User: The target is a phage gp6-like head-tail connector protein from an unclassified Aureimonas, possibly just one domain of it. Where does my nanobody sit on it?

Target sequence: MAPSVADLKAQLTIEHDEDDALLAGKITAATGYMLDYTGRDEIPKGERAASAYREAILLTAAHLYTHRGDGSEIVDIPATARRLVAAYYDWPI

Starting nanobody: QVQLVESGGGLVQAGGSLRLSCAASGFTISGSLLAWYRQAPGKEREWVAAIGRLGLTTKYADSVKGRFTISRDNAKNTVYLQMNSLKPEDTAVYYCYVNGRNKYWGQGTQVTVSA

Structure prediction before any mutation:
């Protein structure tokens, strides 16, 4: 249930297709970041979890896109994205 | 044959540094949560540090924050713990821990910090 490139373009108000591959890459990266942050290898079952991760992924992907080429932002997941998935935090330590 | 082998322990003076390594064989650490634990004589094993499945998120016990750094090198199938500004209270056997499809513990490496 990952967001599409179209969803991300709507978030960013992008109306051209020139960055579609780049945007797809950012969605893939953001998905990995959200799973890594919550300590999981897959999104938990349920519509609530799917919606939370979808929004967090969109926010993170948009952040990665707008800060591309800025090495200082690679590990800085937006606080709002972290809050959306906080209930699914599951580091088995 | 699955193995986790810690190395890099030893005797060091307070204020010194050590770098622990934990090399995995028989499986890949890619996609696993990696952690270091320690156990001092007569005490329960305690968590020290952890690093996420992609290496993007790290966590530290309050007692080691700012002094210890966990890292991973998936190409070398190895997890590291850089320990700086060591204190006598850090004296313990240090164990690496891999939590993926299976859970594996290393055999431990002794770290001794003298005053």
């Amino acid at each position: 249930m990952a967001p599409s490139v179209a969803d991300l373009k709507a978030q960013l108000t992008i109306e051209h297709d020139e960055d579609d591959a780049l945007l797809a890459g950012k969605i893939t990266a953001a998905t990995g970041y959200m799973l890594d942050y919550t300590g999981r290898d897959e999104i938990p079952k349920g519509e609530r979890a799917a919606s939370a991760y979808r929004e967090a992924i969109l926010l993170t992907a948009a952040h990665l896109y707008t800060h591309r080429g800025d090495g200082s932002e690679i590990v800085d997941i937006p606080a709002t994205a972290r809050r959306l998935v906080a209930a699914y935090y599951d580091w088995p330590i | 044959q699955v193995q986790l082998v810690e190395s890099g322990g030893g005797l060091v003076q307070a204020g010194g540094s050590l770098r622990l390594s934990c090399a995995a064989s028989g499986f890949t650490i890619s996609g696993s949560l990696l952690a270091w634990y320690r156990q001092a004589p007569g005490k329960e094993r305690e968590w020290v540090a952890a690093i996420g499945r992609l290496g993007l998120t790290t966590k530290y016990a309050d007692s080691v924050k700012g002094r210890f750094t966990i890292s991973r090198d998936n190409a070398k199938n190895t997890v590291y713990l850089q320990m700086n500004s060591l204190k006598p209270e850090d004296t313990a056997v240090y164990y690496c821990y891999v939590n993926g499809r299976n859970k594996y513990w290393g055999q431990g490496t002794q770290v001794t910090v003298s005053a």

Model: The site combines a helical stretch of the target, G32 to Y37, with loop residues G39 to D41, Y89 and W91 to I93. The nanobody's CDR2 backbone hydrogen-bonds to target D36, while its L33, W47, A50, K59 and N99 meet the Y89 to I93 loop. Numbering is sequential along each chain, not an antibody scheme. All structures and binding effects here are computed, not measured, and may be mistaken.

User: Call the best design so far the template. Binder R53 touches target R40 and D41, hydrogen-bonds to the G39 backbone, and bonds to D36 through its own backbone. What is the expected effect of R53→F?

Model: It is expected to diminish binding greatly. The mutant has no reliable placement on the target, possibly because phenylalanine cannot supply arginine's charge or side-chain hydrogen bonds.

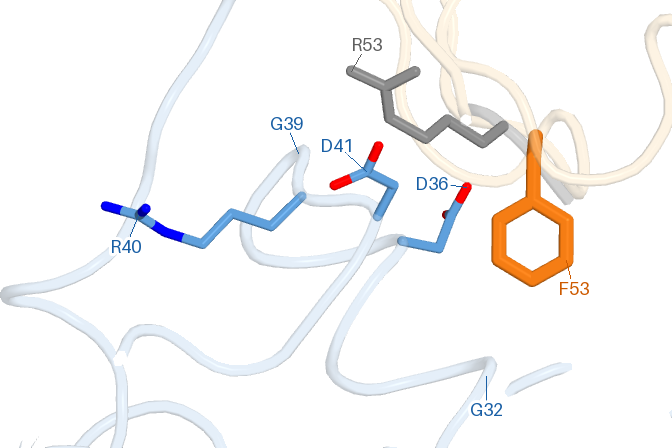
R53→F near target D36, G39, R40 and D41, with the old side chain gray, the new one orange and target residues blue. Dashes in these pictures mark polar contacts in a single prediction; some don't hold up in repeat predictions, and the text doesn't count them.

User: Binder L56 lies against target Y33 and D36, with a backbone bond to D36. Could L56→F give a tighter hold?

Model: Yes, a tighter hold is predicted, and this becomes the template. F56 keeps those contacts and adds target A29 and G32, so the ring probably covers the helix more fully. Binder L54 also reaches target L35, and binder G55 gains a backbone bond to D36.

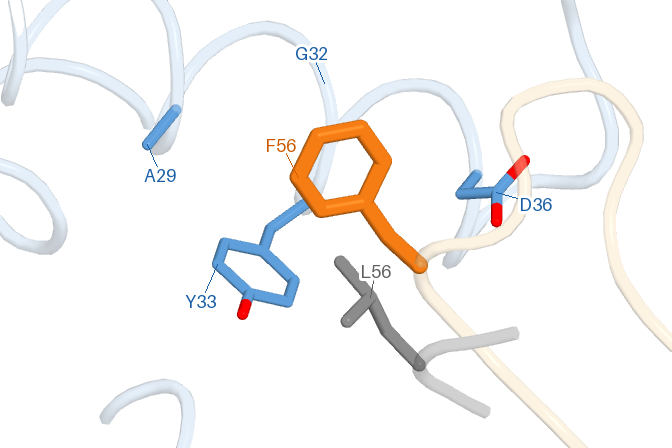
L56→F beside target A29, G32, Y33 and D36.

User: Binder L54 contacts target L35, D36 and D41. Should L54→R be considered a gain-of-binding mutation?

Model: No, it is predicted to lose binding. R54 keeps D36 but trades L35 and D41 for G32. Despite small gains elsewhere, binder R53 loses its G39 bond and R40 contact, suggesting that the new arginine unsettles its neighbour.

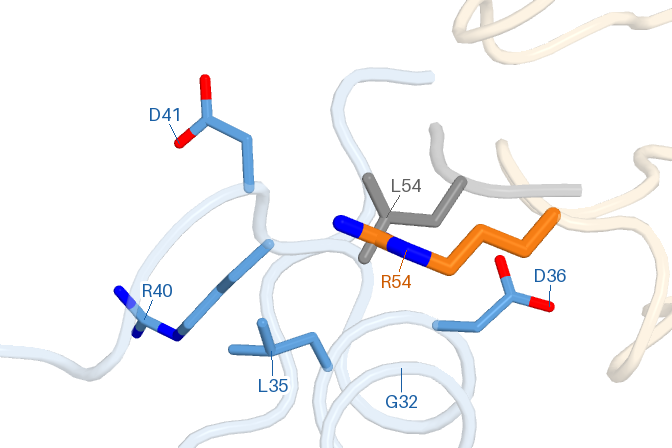
L54→R with target G32, L35, D36 and D41.

User: Binder L33 rests on target W91 and P92. Would L33→E be a gain or a loss?

Model: A large predicted loss, with no dependable bound structure. A carboxylate is probably costly to bury against those largely nonpolar rings.

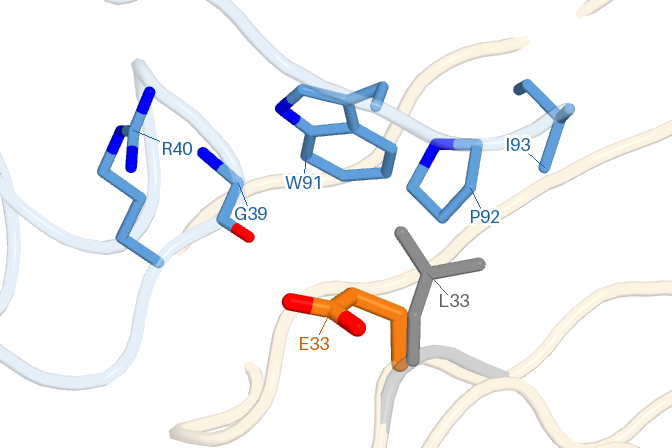
L33→E overlaid on the template's pose, near target W91, P92 and I93.

User: True or false: L54→F, replacing the leucine against target L35, D36 and D41, would cost some binding.

Model: True, binding is lost in the prediction. F54 touches G32, L35 and D36 but not D41, although binder F56 now reaches target I74. Arginine also lost D41, so leucine's shape may matter more than hydrophobicity alone.

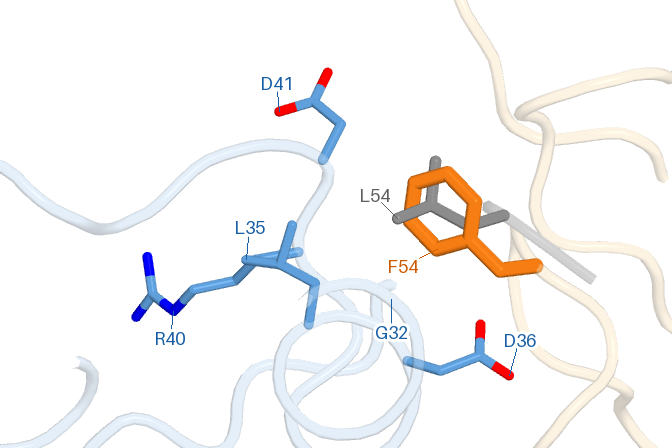
L54→F among target G32, L35, D36 and D41.

User: Binder G55 makes a backbone hydrogen bond to target D36. How does G55→L affect recognition of the target?

Model: Predicted recognition suffers badly, and no convincing complex emerges. This stretch of CDR2 may be unable to accommodate a bulky side chain while holding D36.

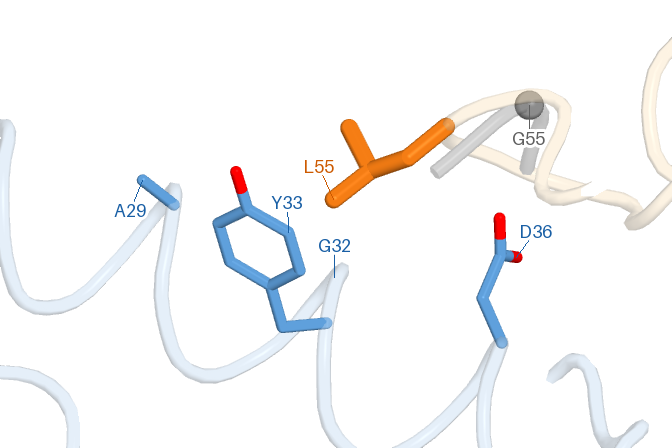
G55→L near target A29, G32, Y33 and D36.

User: Binder L33 touches target W91 and P92, R53 meets the G39 to D41 loop, and L54 contacts L35, D36 and D41. What should I expect from L33→I + R53→F + L54→R?

Model: Expect sharply diminished binding, with no trustworthy pose. R53→F and L54→R were each unfavorable alone and probably contribute, but this mutant cannot separate the effects.

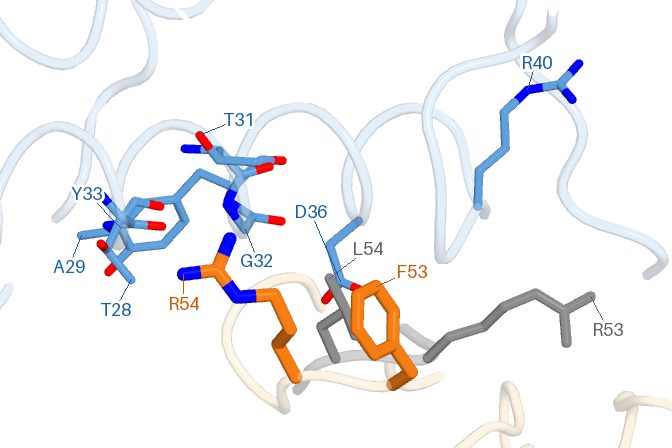
L54→R and R53→F overlaid on the template's pose, with target G32, Y33, D36 and R40.

User: Could G55→S, at the glycine whose backbone bonds to target D36, tighten the hold?

Model: No, the modelled hold stays similar, and the template keeps glycine. S55 preserves the bond, which suggests that a small side chain fits.

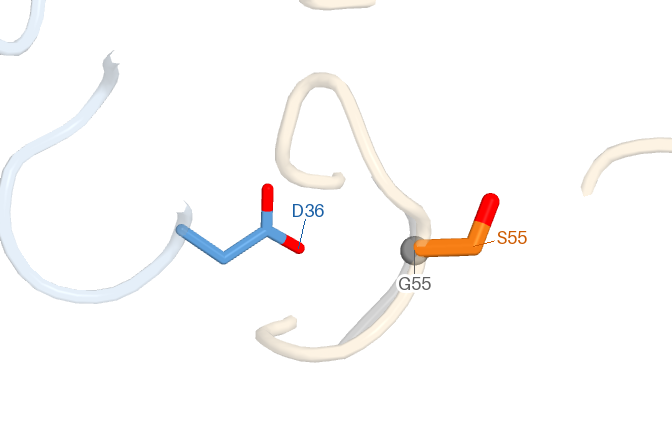
G55→S beside target D36.

User: Does G55→P, at that same D36-bonding position, count as a gain-of-binding mutation?

Model: No, it is computed to lose binding heavily, and its placement is uncertain. Proline lacks a backbone NH and restricts the chain's angles, either of which could disrupt the grip on D36.

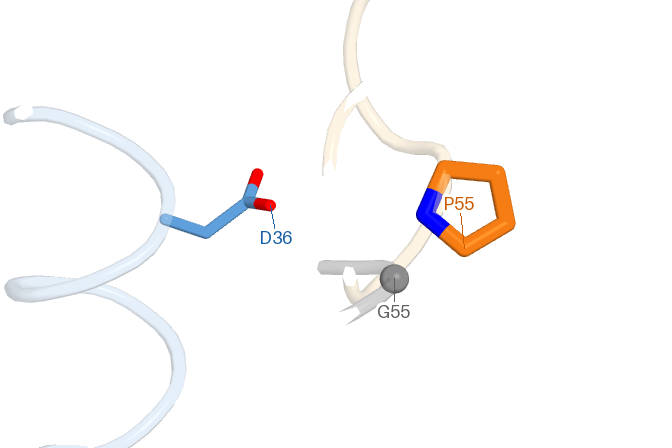
G55→P beside target D36.

User: Binder T57 touches target D36 and W91, with a backbone bond to D36. Changing it along with L33, on W91 and P92, and R53, on the G39 loop, gives L33→I + R53→F + T57→V. Gain or loss?

Model: A large loss is predicted, leaving no reliable contacts to inspect. R53→F could account for that alone, so it says little about the other mutations.

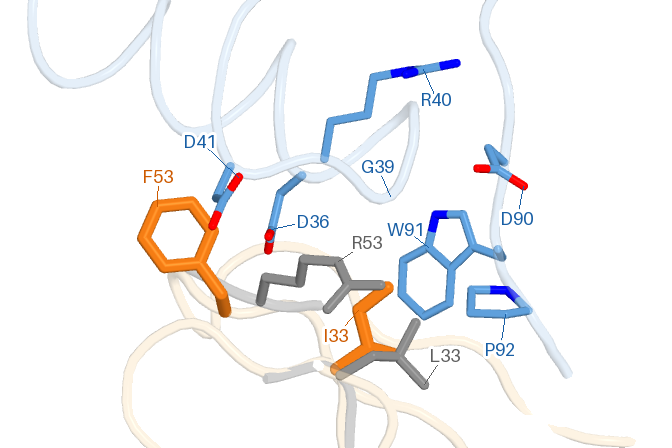
R53→F and L33→I overlaid on the template's pose, near target D36, D41, W91 and P92.

User: True or false: T57→V alone, at the threonine against target D36 and W91, would cost binding.

Model: False; it gains predicted binding and joins F56 in the template. V57 makes the same contacts, so they do not explain the gain. Replacing a hydroxyl with a methyl may better suit the surface of W91.

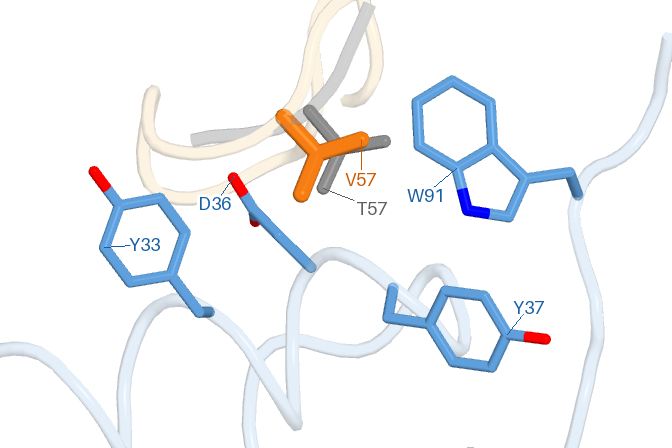
T57→V with target Y33, D36, Y37 and W91.

User: In this template, binder R53 still bonds to target D36 and G39 and touches R40 and D41. What does R53→F do to recognition now?

Model: Modelled recognition again suffers severely, with no credible docking. V57 apparently cannot make up for the missing arginine.

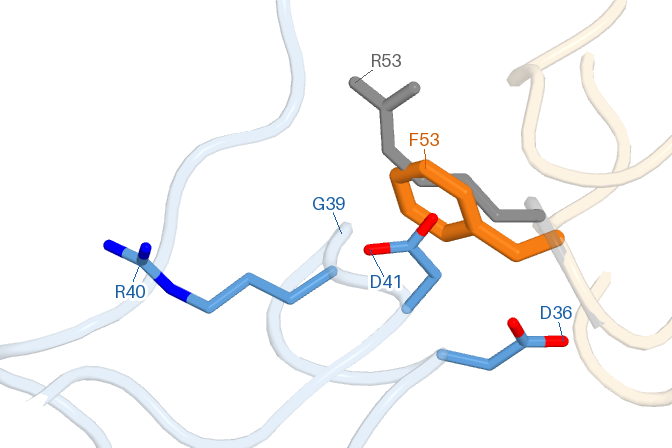
R53→F overlaid on the template's pose, beside target D36, G39, R40 and D41.

User: What is the expected effect of R53→Y, replacing that same arginine on the target's G39 to D41 loop?

Model: It is expected to diminish binding greatly, and the pose is again unresolved. Adding a hydroxyl to the ring seems no substitute for a flexible, positively charged side chain.

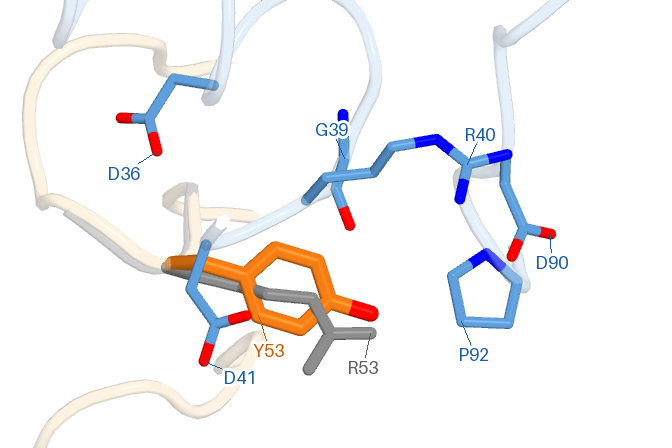
R53→Y near target D36, G39, R40 and D41.

User: Could L33→I, at the leucine on target W91 and P92, give a tighter hold?

Model: No, the predicted hold stays similar, so L33 remains. I33 keeps both contacts and adds I93, with small shifts elsewhere. Set against glutamate, this suggests that nonpolar character matters more here than branching.

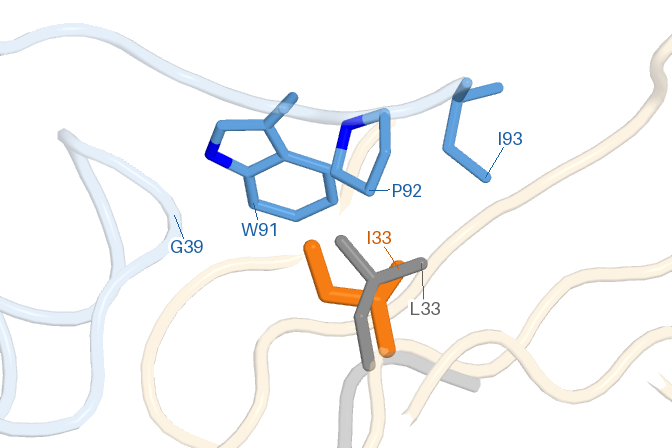
L33→I against target W91, P92 and I93.

User: Binder G31 only grazes target D41, and I51 hardly reaches W91, while F56 covers A29, G32, Y33 and D36. Is G31→R + I51→Q + F56→I a gain-of-binding mutant?

Model: Yes, it is predicted to gain binding, and all three mutations enter the template. R31 forms a salt bridge with D41 and hydrogen-bonds to its backbone. Q51 stays marginal, I56 gives up A29, and binder V57 adds target Y37. The charge pair is a plausible cause, but no mutant isolates it.

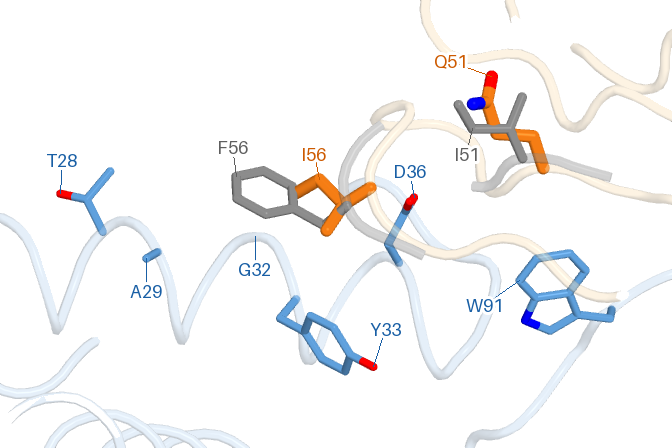
F56→I and I51→Q with target A29, G32, Y33, D36 and W91.

User: Binder R53 lies along target G39, R40 and D41, still bonding to D36 and G39. Would R53→L be a gain or a loss?

Model: A predicted loss. L53 keeps the D36 backbone bond and touches G39, but loses the G39 bond and the R40 and D41 contacts. Binder R31 loses its bond to the D41 backbone and L54 its D41 contact, so R53 may help seat its neighbours.

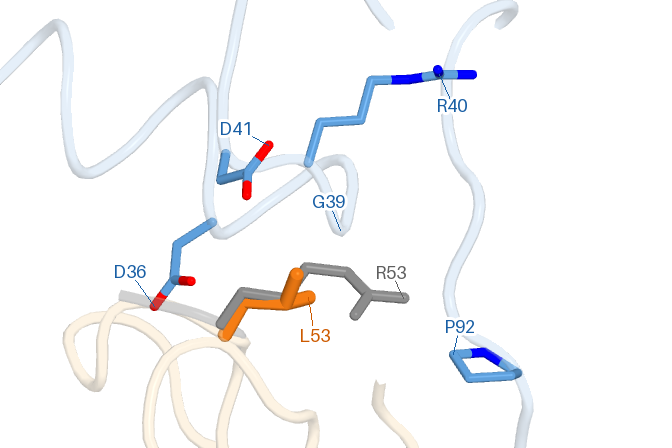
R53→L near target D36, G39, R40 and D41.

User: Binder I56 sits against target G32, Y33 and D36. True or false: I56→G would cost binding.

Model: True, and the computed loss is large. G56 retains only the backbone bond to D36, and binder R53 fits less closely against target G39. The helix probably needs a hydrophobic side chain here, and glycine may also loosen CDR2.

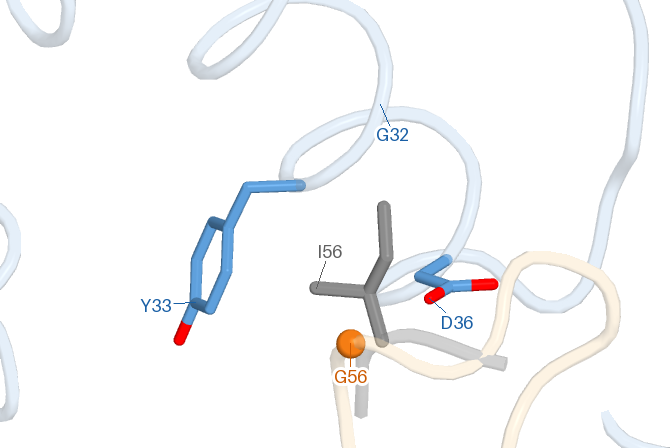
I56→G beside target G32, Y33 and D36.

User: How would recognition change with R53→N, at the arginine spanning target G39, R40 and D41?

Model: Recognition is predicted to suffer. N53 keeps the D36 bond and touches R40 and D41, but loses G39. Binder R31 loses its salt bridge and L54 its D41 contact. Polarity without arginine's reach and charge seems insufficient.

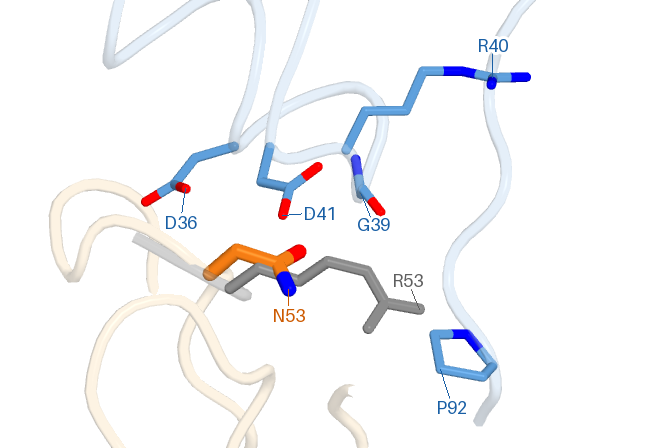
R53→N near target D36, G39, R40 and D41.

User: Which design comes out best overall?

Model: The one carrying G31→R + I51→Q + L56→I + T57→V relative to the start. It is predicted to bind far better than the starting nanobody, with a confidently modelled interface.

Final nanobody: QVQLVESGGGLVQAGGSLRLSCAASGFTISRSLLAWYRQAPGKEREWVAAQGRLGIVTKYADSVKGRFTISRDNAKNTVYLQMNSLKPEDTAVYYCYVNGRNKYWGQGTQVTVSA

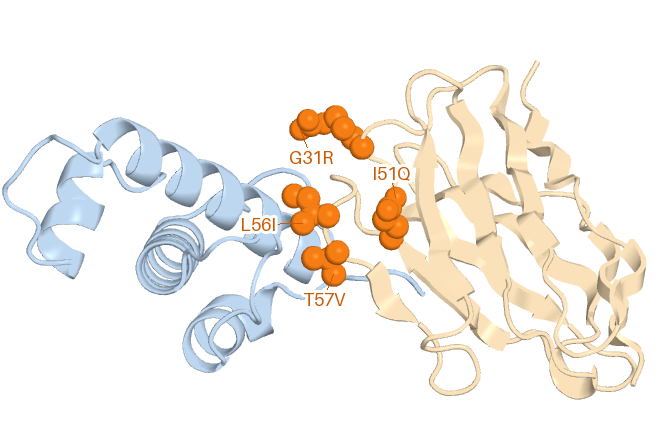
The whole final complex, with the target pale blue, the binder pale orange and side chains that differ from the start as orange spheres.

User: What does this target want from a binder?

Model: The predictions favor a CDR2 backbone, from 53 to 57, that hydrogen-bonds to target D36, with hydrophobic side chains along the helix. That means leucine at 54, isoleucine or phenylalanine at 56, and valine at 57, with a small glycine or serine at 55.

Facing the target's G39 to D41 loop, they favor arginine at binder 53 and possibly at 31, though R31 appears only alongside other mutations. Target W91 and P92 suit leucine or isoleucine at binder 33. Binder W47, A50, K59 and N99 also contact that end of the site, but their preferences are untested.

The predictions argue against replacing binder R53, especially with an aromatic ring, although the milder leucine and asparagine losses come from a different template. They also disfavor glutamate at 33, arginine or phenylalanine at 54, leucine or proline at 55, and glycine at 56.